The target is a DNA replication domain protein from Acinetobacter, perhaps one domain of a longer chain: MKSLTVLELSKLYNINRQTIYNNIKKGILSKNSQNKIDLAEAIRVFGEPVKKQDVKEPVKIDSPNSAEVLLLRQQIDMLKNQLDDAKDREL
The starting binder is a nanobody: QVQLVESGGGLVQAGGSLRLSCTASGRTSGPIEEAWFRQAPGKEREFLATVDVDDGYTYYMDSVKGRFTISRDKGKNTVYLQMDSLKPEDTAVYYCTAEYEDDYGYQYWGQGTQVTVSS

Co-folded model of the target and the binder:
């Protein structure tokens, strides 16, 4: 089952972390044994994440539709995983 | 490059108290969330408590709520776990973890510190 940290969930839904913490405090969301929140619970509370748009944040007008931007984001994700070993500085 | 160093573990009698410390280093900015886990012999590792660095929000699992207190010294990038009313079933290796803003949810782990509660 997919589960996310509070930070990951806040970025996925474009909401602040305090909103997520408030739902945990109220018992509407719960932390699992890995200090994460099950995505199924988050969908029940916040609905399906809106990720069919290019970028949720206001971005420069010239960037949201570029295939190069999407490819670069995938590369950044892969490099961040490699960087957790502190072996490669580049993204 | 990120390093988490736990300290404060040891041997204590049931009903006693210990305070664990964990200092994070290796980044210019500090972590955004820190947490404590433990792993008892033959059991899965379990989450205990967490604290948000910016808001100070804390969360505790029921197994330790009311007995353990998580806190931070903001100026030192140090998180603490105050453990009171210790029981033999609290015997475990205790780990601190940290999450940083730009690491997409990756949780860094310390090496762990042994806590042994004797009856």

Residues are numbered sequentially along each chain shown, not by an antibody scheme. Structures and outcomes here are all computed: each verdict on binding comes from a modelled complex and how good its interface looks, not from an experiment.

The site on the target joins helix residues V6, L7, E8, K11, R17, Q18, Y21, I24 and K25 to loop residues T5 and K31 through K36. It is rich in positive charge, with greasy and aromatic patches between. In the starting model, the binder's CDR1 places I32 against target L7, and E33 forms a salt bridge with K31 and a hydrogen bond with N35. In CDR2, D52 and D54 pair with R17, Y57 lies against Y21, and Y59 covers I24 and K31. In CDR3, E99 hydrogen-bonds to T5 and packs on T5 and L7, while the backbone of E101 hydrogen-bonds to K11. Framework residues F37 and F47 rest on the 31–35 loop. This design is the first incumbent.

What happens if CDR3 takes the substitutions E99K and G105K, given that E99 holds T5 and L7 and G105 only grazes T5 and E8? The variant is expected to be a weaker binder, so the incumbent stays. The model settles on no trustworthy pose, so no new contacts can be read. Both lysines add positive charge facing a lysine-rich surface, which probably hurts.

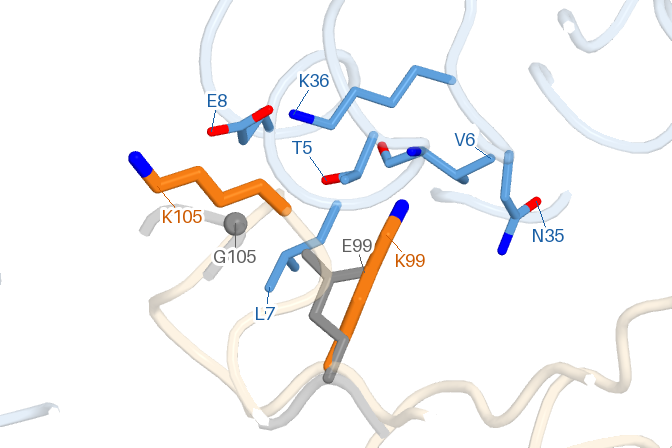
Close-up of E99K and G105K laid onto the earlier design's pose, with old side chains gray, new ones orange and target residues T5, V6, L7, E8, N35 and K36 blue. Each close-up shows one of several predicted models, with close polar atoms joined by dashes; some don't hold up in repeat predictions, and the text doesn't count them.

Can CDR2 accept D54F and Y57L, where D54 bridges the target's R17 and Y57 packs on Y21? Predicted affinity decreases, and neither substitution is kept. The new side chains have no reliable placement. F54 cannot offer R17 a negative charge, a likely part of the problem.

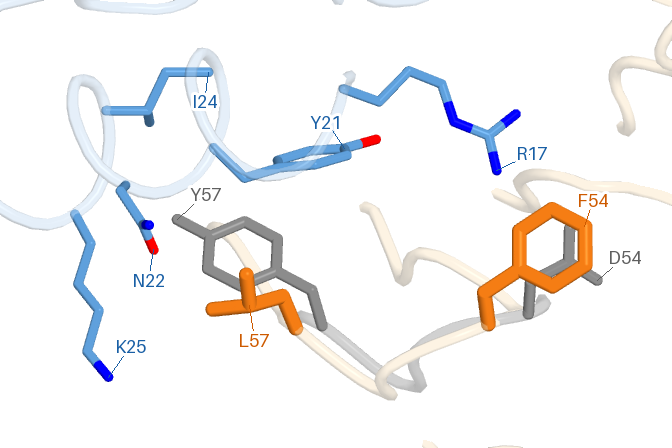
Close-up of D54F and Y57L with target residues R17, Y21, N22, I24 and K25.

What if Y57, the residue resting on target Y21, becomes Y57D, while E99, with its hold on T5 and L7, becomes E99Q? The pair is predicted to be deleterious, and the incumbent is unchanged. Again the modelled pose is too uncertain to read. D57 lacks the aromatic ring that met Y21, which may matter, though E99Q shares the blame.

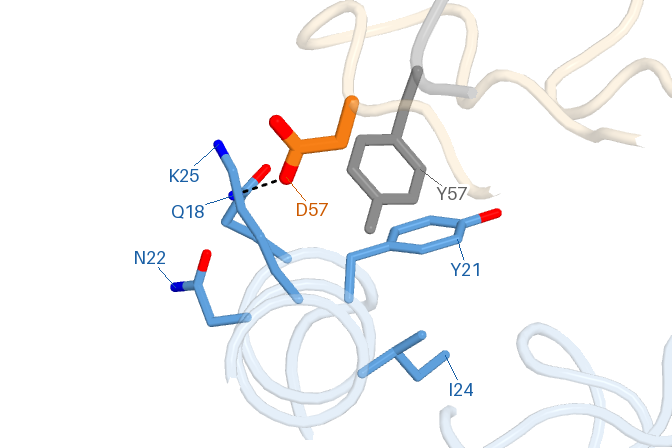
Close-up of Y57D with target residues Q18, Y21, N22, I24 and K25.

How does the interface respond to two trims, I32V in CDR1 and Y100F in CDR3? I32 packs on target L7; Y100 makes only slight contact with it. This step is predicted to be neutral, and the incumbent remains. V32 now just brushes L7 and R17, and F100 still grazes L7. Both changes are small and keep the side chains' greasy character, which fits the flat result.

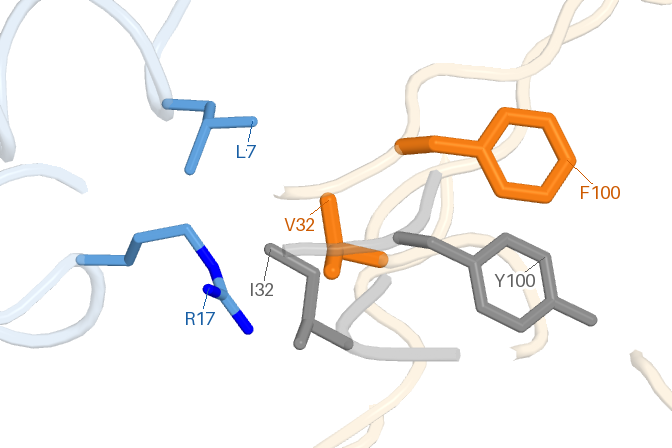
Close-up of I32V and Y100F with target residues L7 and R17.

Is there room for Y59W, at the position covering target I24 and K31, alongside Y104N, at a position that lightly touches E8? The variant is expected to be a weaker binder and is set aside. No dependable pose emerges. Tryptophan's extra bulk may be hard to fit at 59, but the pairing leaves this open.

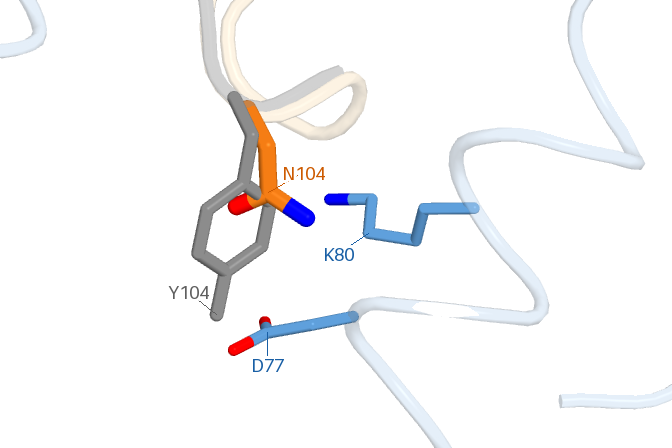
Close-up of Y104N laid onto the earlier design's pose, with target residues D77 and K80.

Now take D52W with Y59G. D52 makes a salt bridge with target R17 and also hydrogen-bonds to and packs on Y21; Y59 packs on I24 and K31. What follows? Predicted affinity decreases, leaving the incumbent in place. The new contacts cannot be trusted. Glycine has no side chain with which to cover I24 and K31, a plausible contributor.

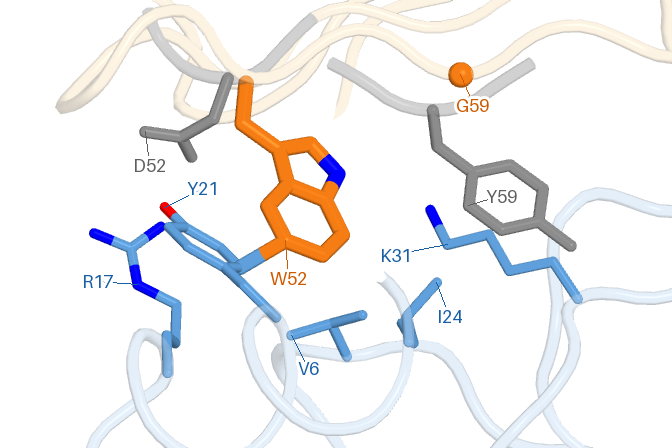
Close-up of D52W and Y59G with target residues V6, R17, Y21, I24 and K31.

Do D102N and Y108Q matter, when D102 comes only loosely near target K80 and Y108 has no steady contact at all? They are predicted to be deleterious together, and both are dropped. The model gives no firm pose, and the sparse starting contacts do not explain the loss.

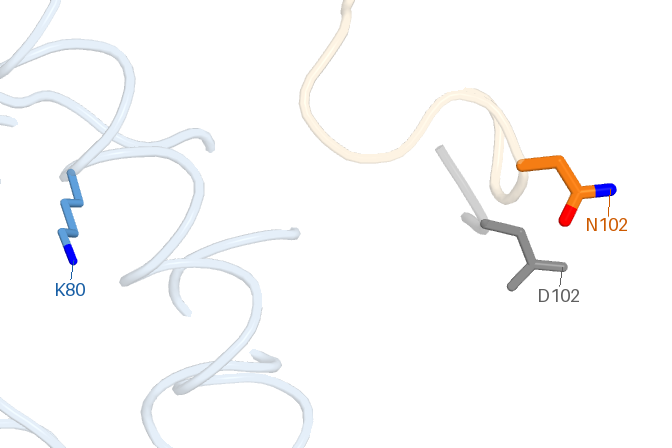
Close-up of D102N with target residue K80.

What do E99I and E101W do to CDR3? E99 hydrogen-bonds to target T5 and packs on T5 and L7; E101 reaches K11 through its backbone. The outcome is an expected weaker binder, and the incumbent stands. No pose is convincing enough to describe. I99 cannot replace the side-chain hydrogen bond to T5, one likely cost.

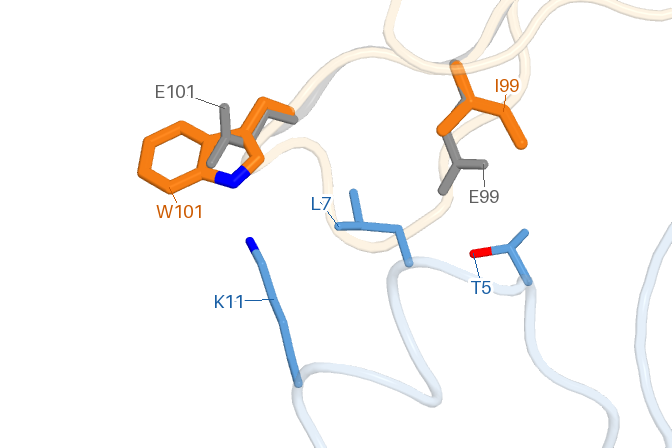
Close-up of E99I and E101W laid onto the earlier design's pose, with target residues T5, L7 and K11.

Could E33R and T50W work together? E33 is salt-bridged to target K31 and hydrogen-bonded to N35, while T50 lightly touches both. This step is predicted to be deleterious, so neither substitution is carried forward. The variant's placement stays unresolved. R33 would set positive charge near K31 where the two once attracted, a likely handicap.

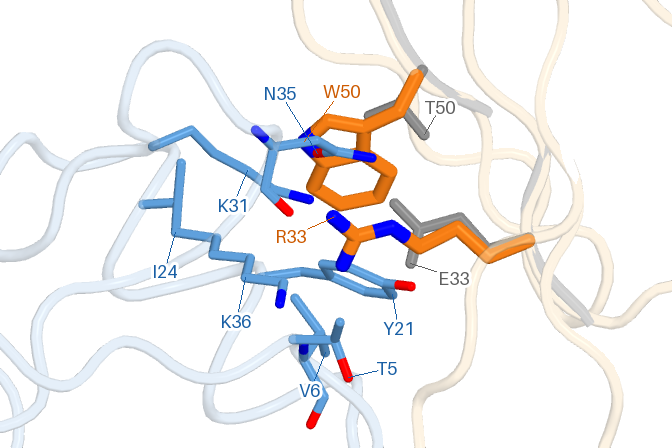
Close-up of E33R and T50W laid onto the earlier design's pose, with target residues T5, V6, Y21, I24, K31, N35 and K36.

What if the same glutamate is neutralized instead, as E33Q, together with Y104N? The old contacts are E33's with target K31 and N35, and Y104's faint one with E8. Predicted affinity stays about level, and the incumbent is retained. Q33 hydrogen-bonds to Y21, N104 skims E8, K11 and R73, and the backbone of R45 gains a hydrogen bond to Q34, while E99 no longer packs on L7. Glutamine loses the charge but remains polar, which may be why the exchange balances.

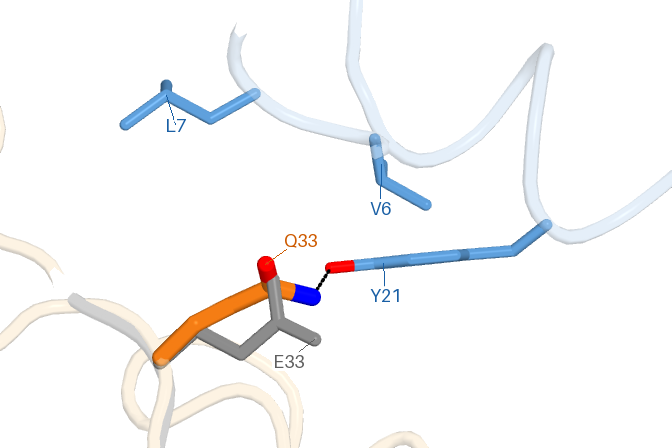
Close-up of E33Q, the old binder laid onto the new pose, with target residues V6, L7 and Y21.

How do D54S and E99W fare, where D54 bridges target R17 and E99 engages T5 and L7? The variant is expected to be a weaker binder, and the incumbent holds. Its pose is not reliable. S54 is polar but uncharged, so it cannot restore the salt bridge; W99 may also contribute.

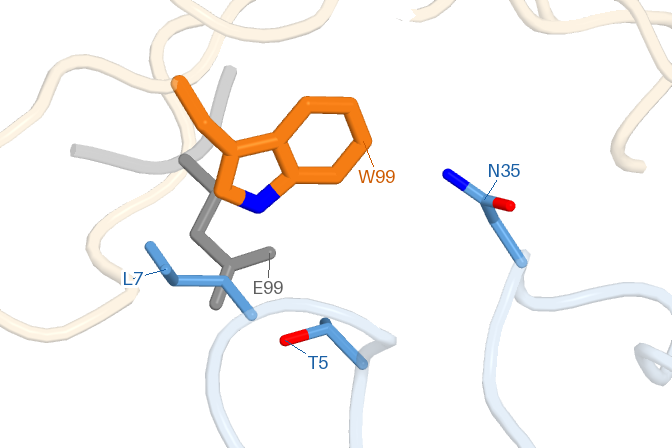
Close-up of E99W with target residues T5, L7 and N35.

And Y59R with Y106R? Y59 packs on target I24 and K31; Y106 has no lasting contact. Predicted affinity decreases, and both substitutions are left behind. The model offers no clear view of either arginine. At 59, a positive charge close to K31 is probably unwelcome.

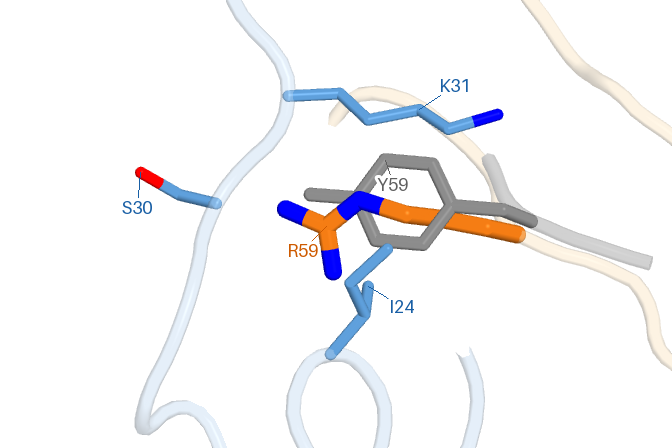
Close-up of Y59R with target residues I24, S30 and K31.

What comes of I32V when its partner is Y106N, with I32 packing on target L7 and Y106 touching nothing steadily? Predicted affinity increases by a large margin, and the variant becomes the incumbent, carrying V32 and N106. V32 still packs on L7, and N106 still has no steady contact. Elsewhere, E101 gains a salt bridge with R17, and Y104 packs on L7 and E8. I32V is neutral beside Y100F, so Y106N or the combination may be what matters, but N106's own contacts do not show how.

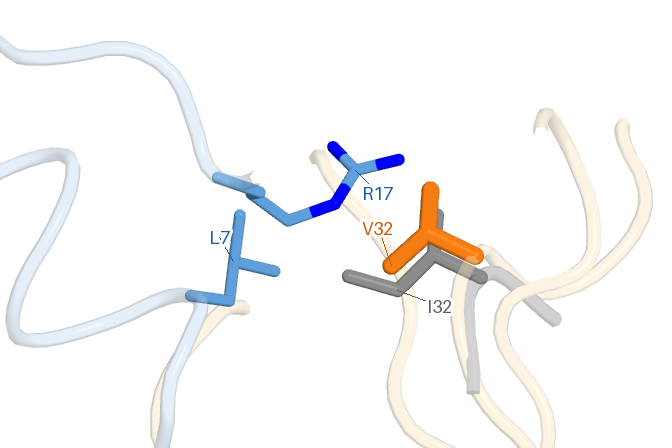
Close-up of I32V with target residues L7 and R17.

Next, what do two tyrosines lose or gain as Y57F and Y59F? In the new incumbent, Y57 packs on target Y21 and K25, and Y59 on I24 and K31. The pair is predicted to be beneficial and is carried forward. The pose shifts: F57 packs on Q18 and Y21, and F59 on Y21, I24 and K25. E33 trades its links to K31 and N35 for a salt bridge with R17 and a hydrogen bond to Y21, and F37 moves from Q34 to S33. Losing the hydroxyls makes both rings greasier, which may suit packing near Y21 and I24.

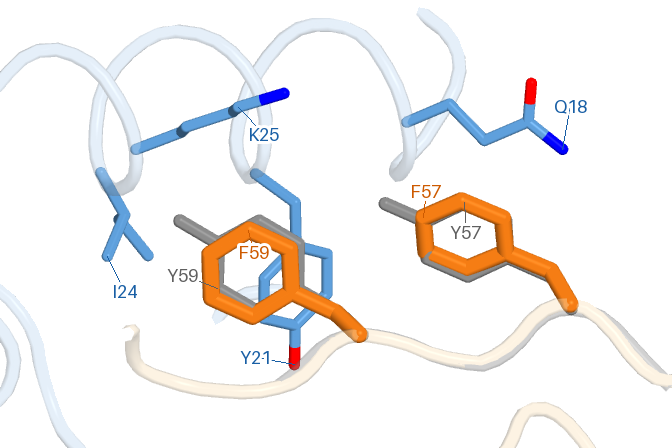
Close-up of Y57F and Y59F, the old binder laid onto the new pose, with target residues Q18, Y21, I24 and K25.

Does putting the hydroxyl back with F59Y, alongside E99Y, change the picture? F59 packs on target Y21, I24 and K25; E99 keeps its hydrogen bond to T5 and its packing on T5 and L7. The variant is expected to be a much weaker binder, and the incumbent keeps F59 and E99. No pose can be relied on. Y99 replaces a compact acid with a bulky neutral ring, a possible cause, but F59Y is not cleared.

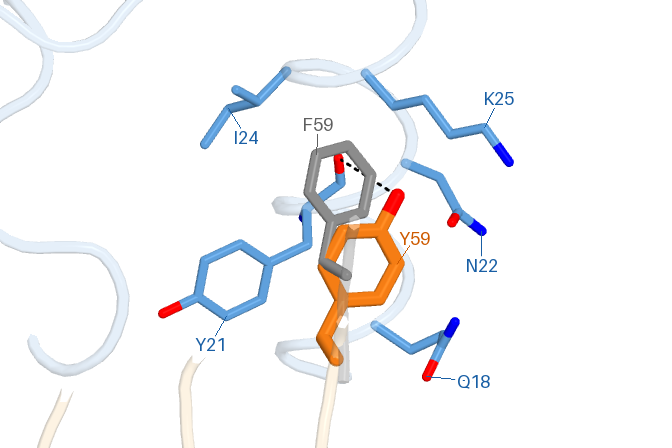
Close-up of F59Y with target residues Q18, Y21, N22, I24 and K25.

What if two CDR2 acids turn greasy, D52L and D55I, when D52 bridges target R17 and D55 has no steady contact? Predicted affinity increases, and both substitutions join the incumbent. L52 packs on R17 and I55 on Q18, while D54 forms a salt bridge with R17 and E33 switches its own from R17 to K31. With D54 supplying the charge for R17, the acid at 52 may be dispensable.

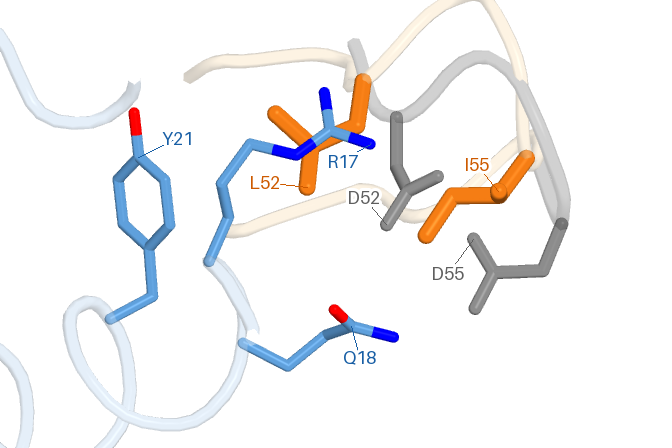
Close-up of D52L and D55I with target residues R17, Q18 and Y21.

Finally for position 59, how does F59Y behave with G105I? F59 packs on target Y21, I24 and K25, and the backbone of G105 hydrogen-bonds to K36. The pair is predicted to be strongly deleterious, and the incumbent is untouched. Y59 retains all three packing contacts, but I105 loses the K36 hydrogen bond and merely grazes E8. E99 loses its hydrogen bond to T5, F37 its packing on S33, and E33 swaps K31 for R17; V32 gains packing on L7 and a backbone hydrogen bond to R17. Isoleucine's bulk in place of glycine may disturb CDR3, though the two substitutions are not separated.

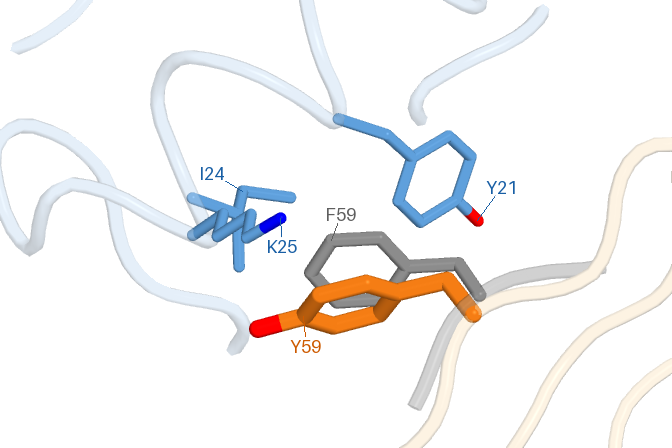
Close-up of F59Y with target residues Y21, I24 and K25.

Which design leads overall? It is the incumbent carrying I32V, D52L, D55I, Y57F, Y59F and Y106N, and it is predicted to bind far better than the start: QVQLVESGGGLVQAGGSLRLSCTASGRTSGPVEEAWFRQAPGKEREFLATVLVDIGFTFYMDSVKGRFTISRDKGKNTVYLQMDSLKPEDTAVYYCTAEYEDDYGNQYWGQGTQVTVSS

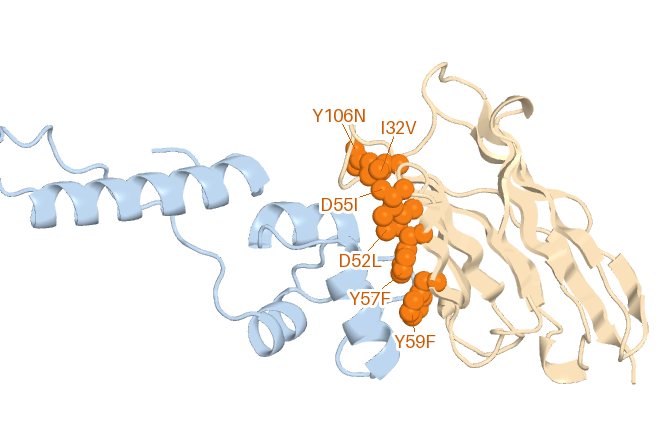
The whole final complex, target pale blue and binder pale orange, with the side chains that differ from the start as orange spheres.

What, then, does this target want from a binder? The predictions favor aromatic rings at 57 and 59, with phenylalanine at both, against Y21, I24, Q18 and K25. Leucine or aspartate at 57, and tryptophan, glycine or arginine at 59, all appear in weaker variants, though always with a partner. They favor an acid at 54 for R17, and greasy side chains at 52 and 55 once that acid is in place. At 33, glutamate serves K31 and Y21; glutamine looks tolerable, arginine risky. At 99, glutamate is the safest choice, since every tested replacement (K, Q, I, W, Y) sits in a weaker variant, never alone. Glycine at 105 seems worth keeping for its backbone bond to K36, and E101 and Y104 add contacts with K11, L7 and E8. Above all, avoid adding positive charge against this basic surface, and treat the benefit of N106 as real only in the model, and unexplained.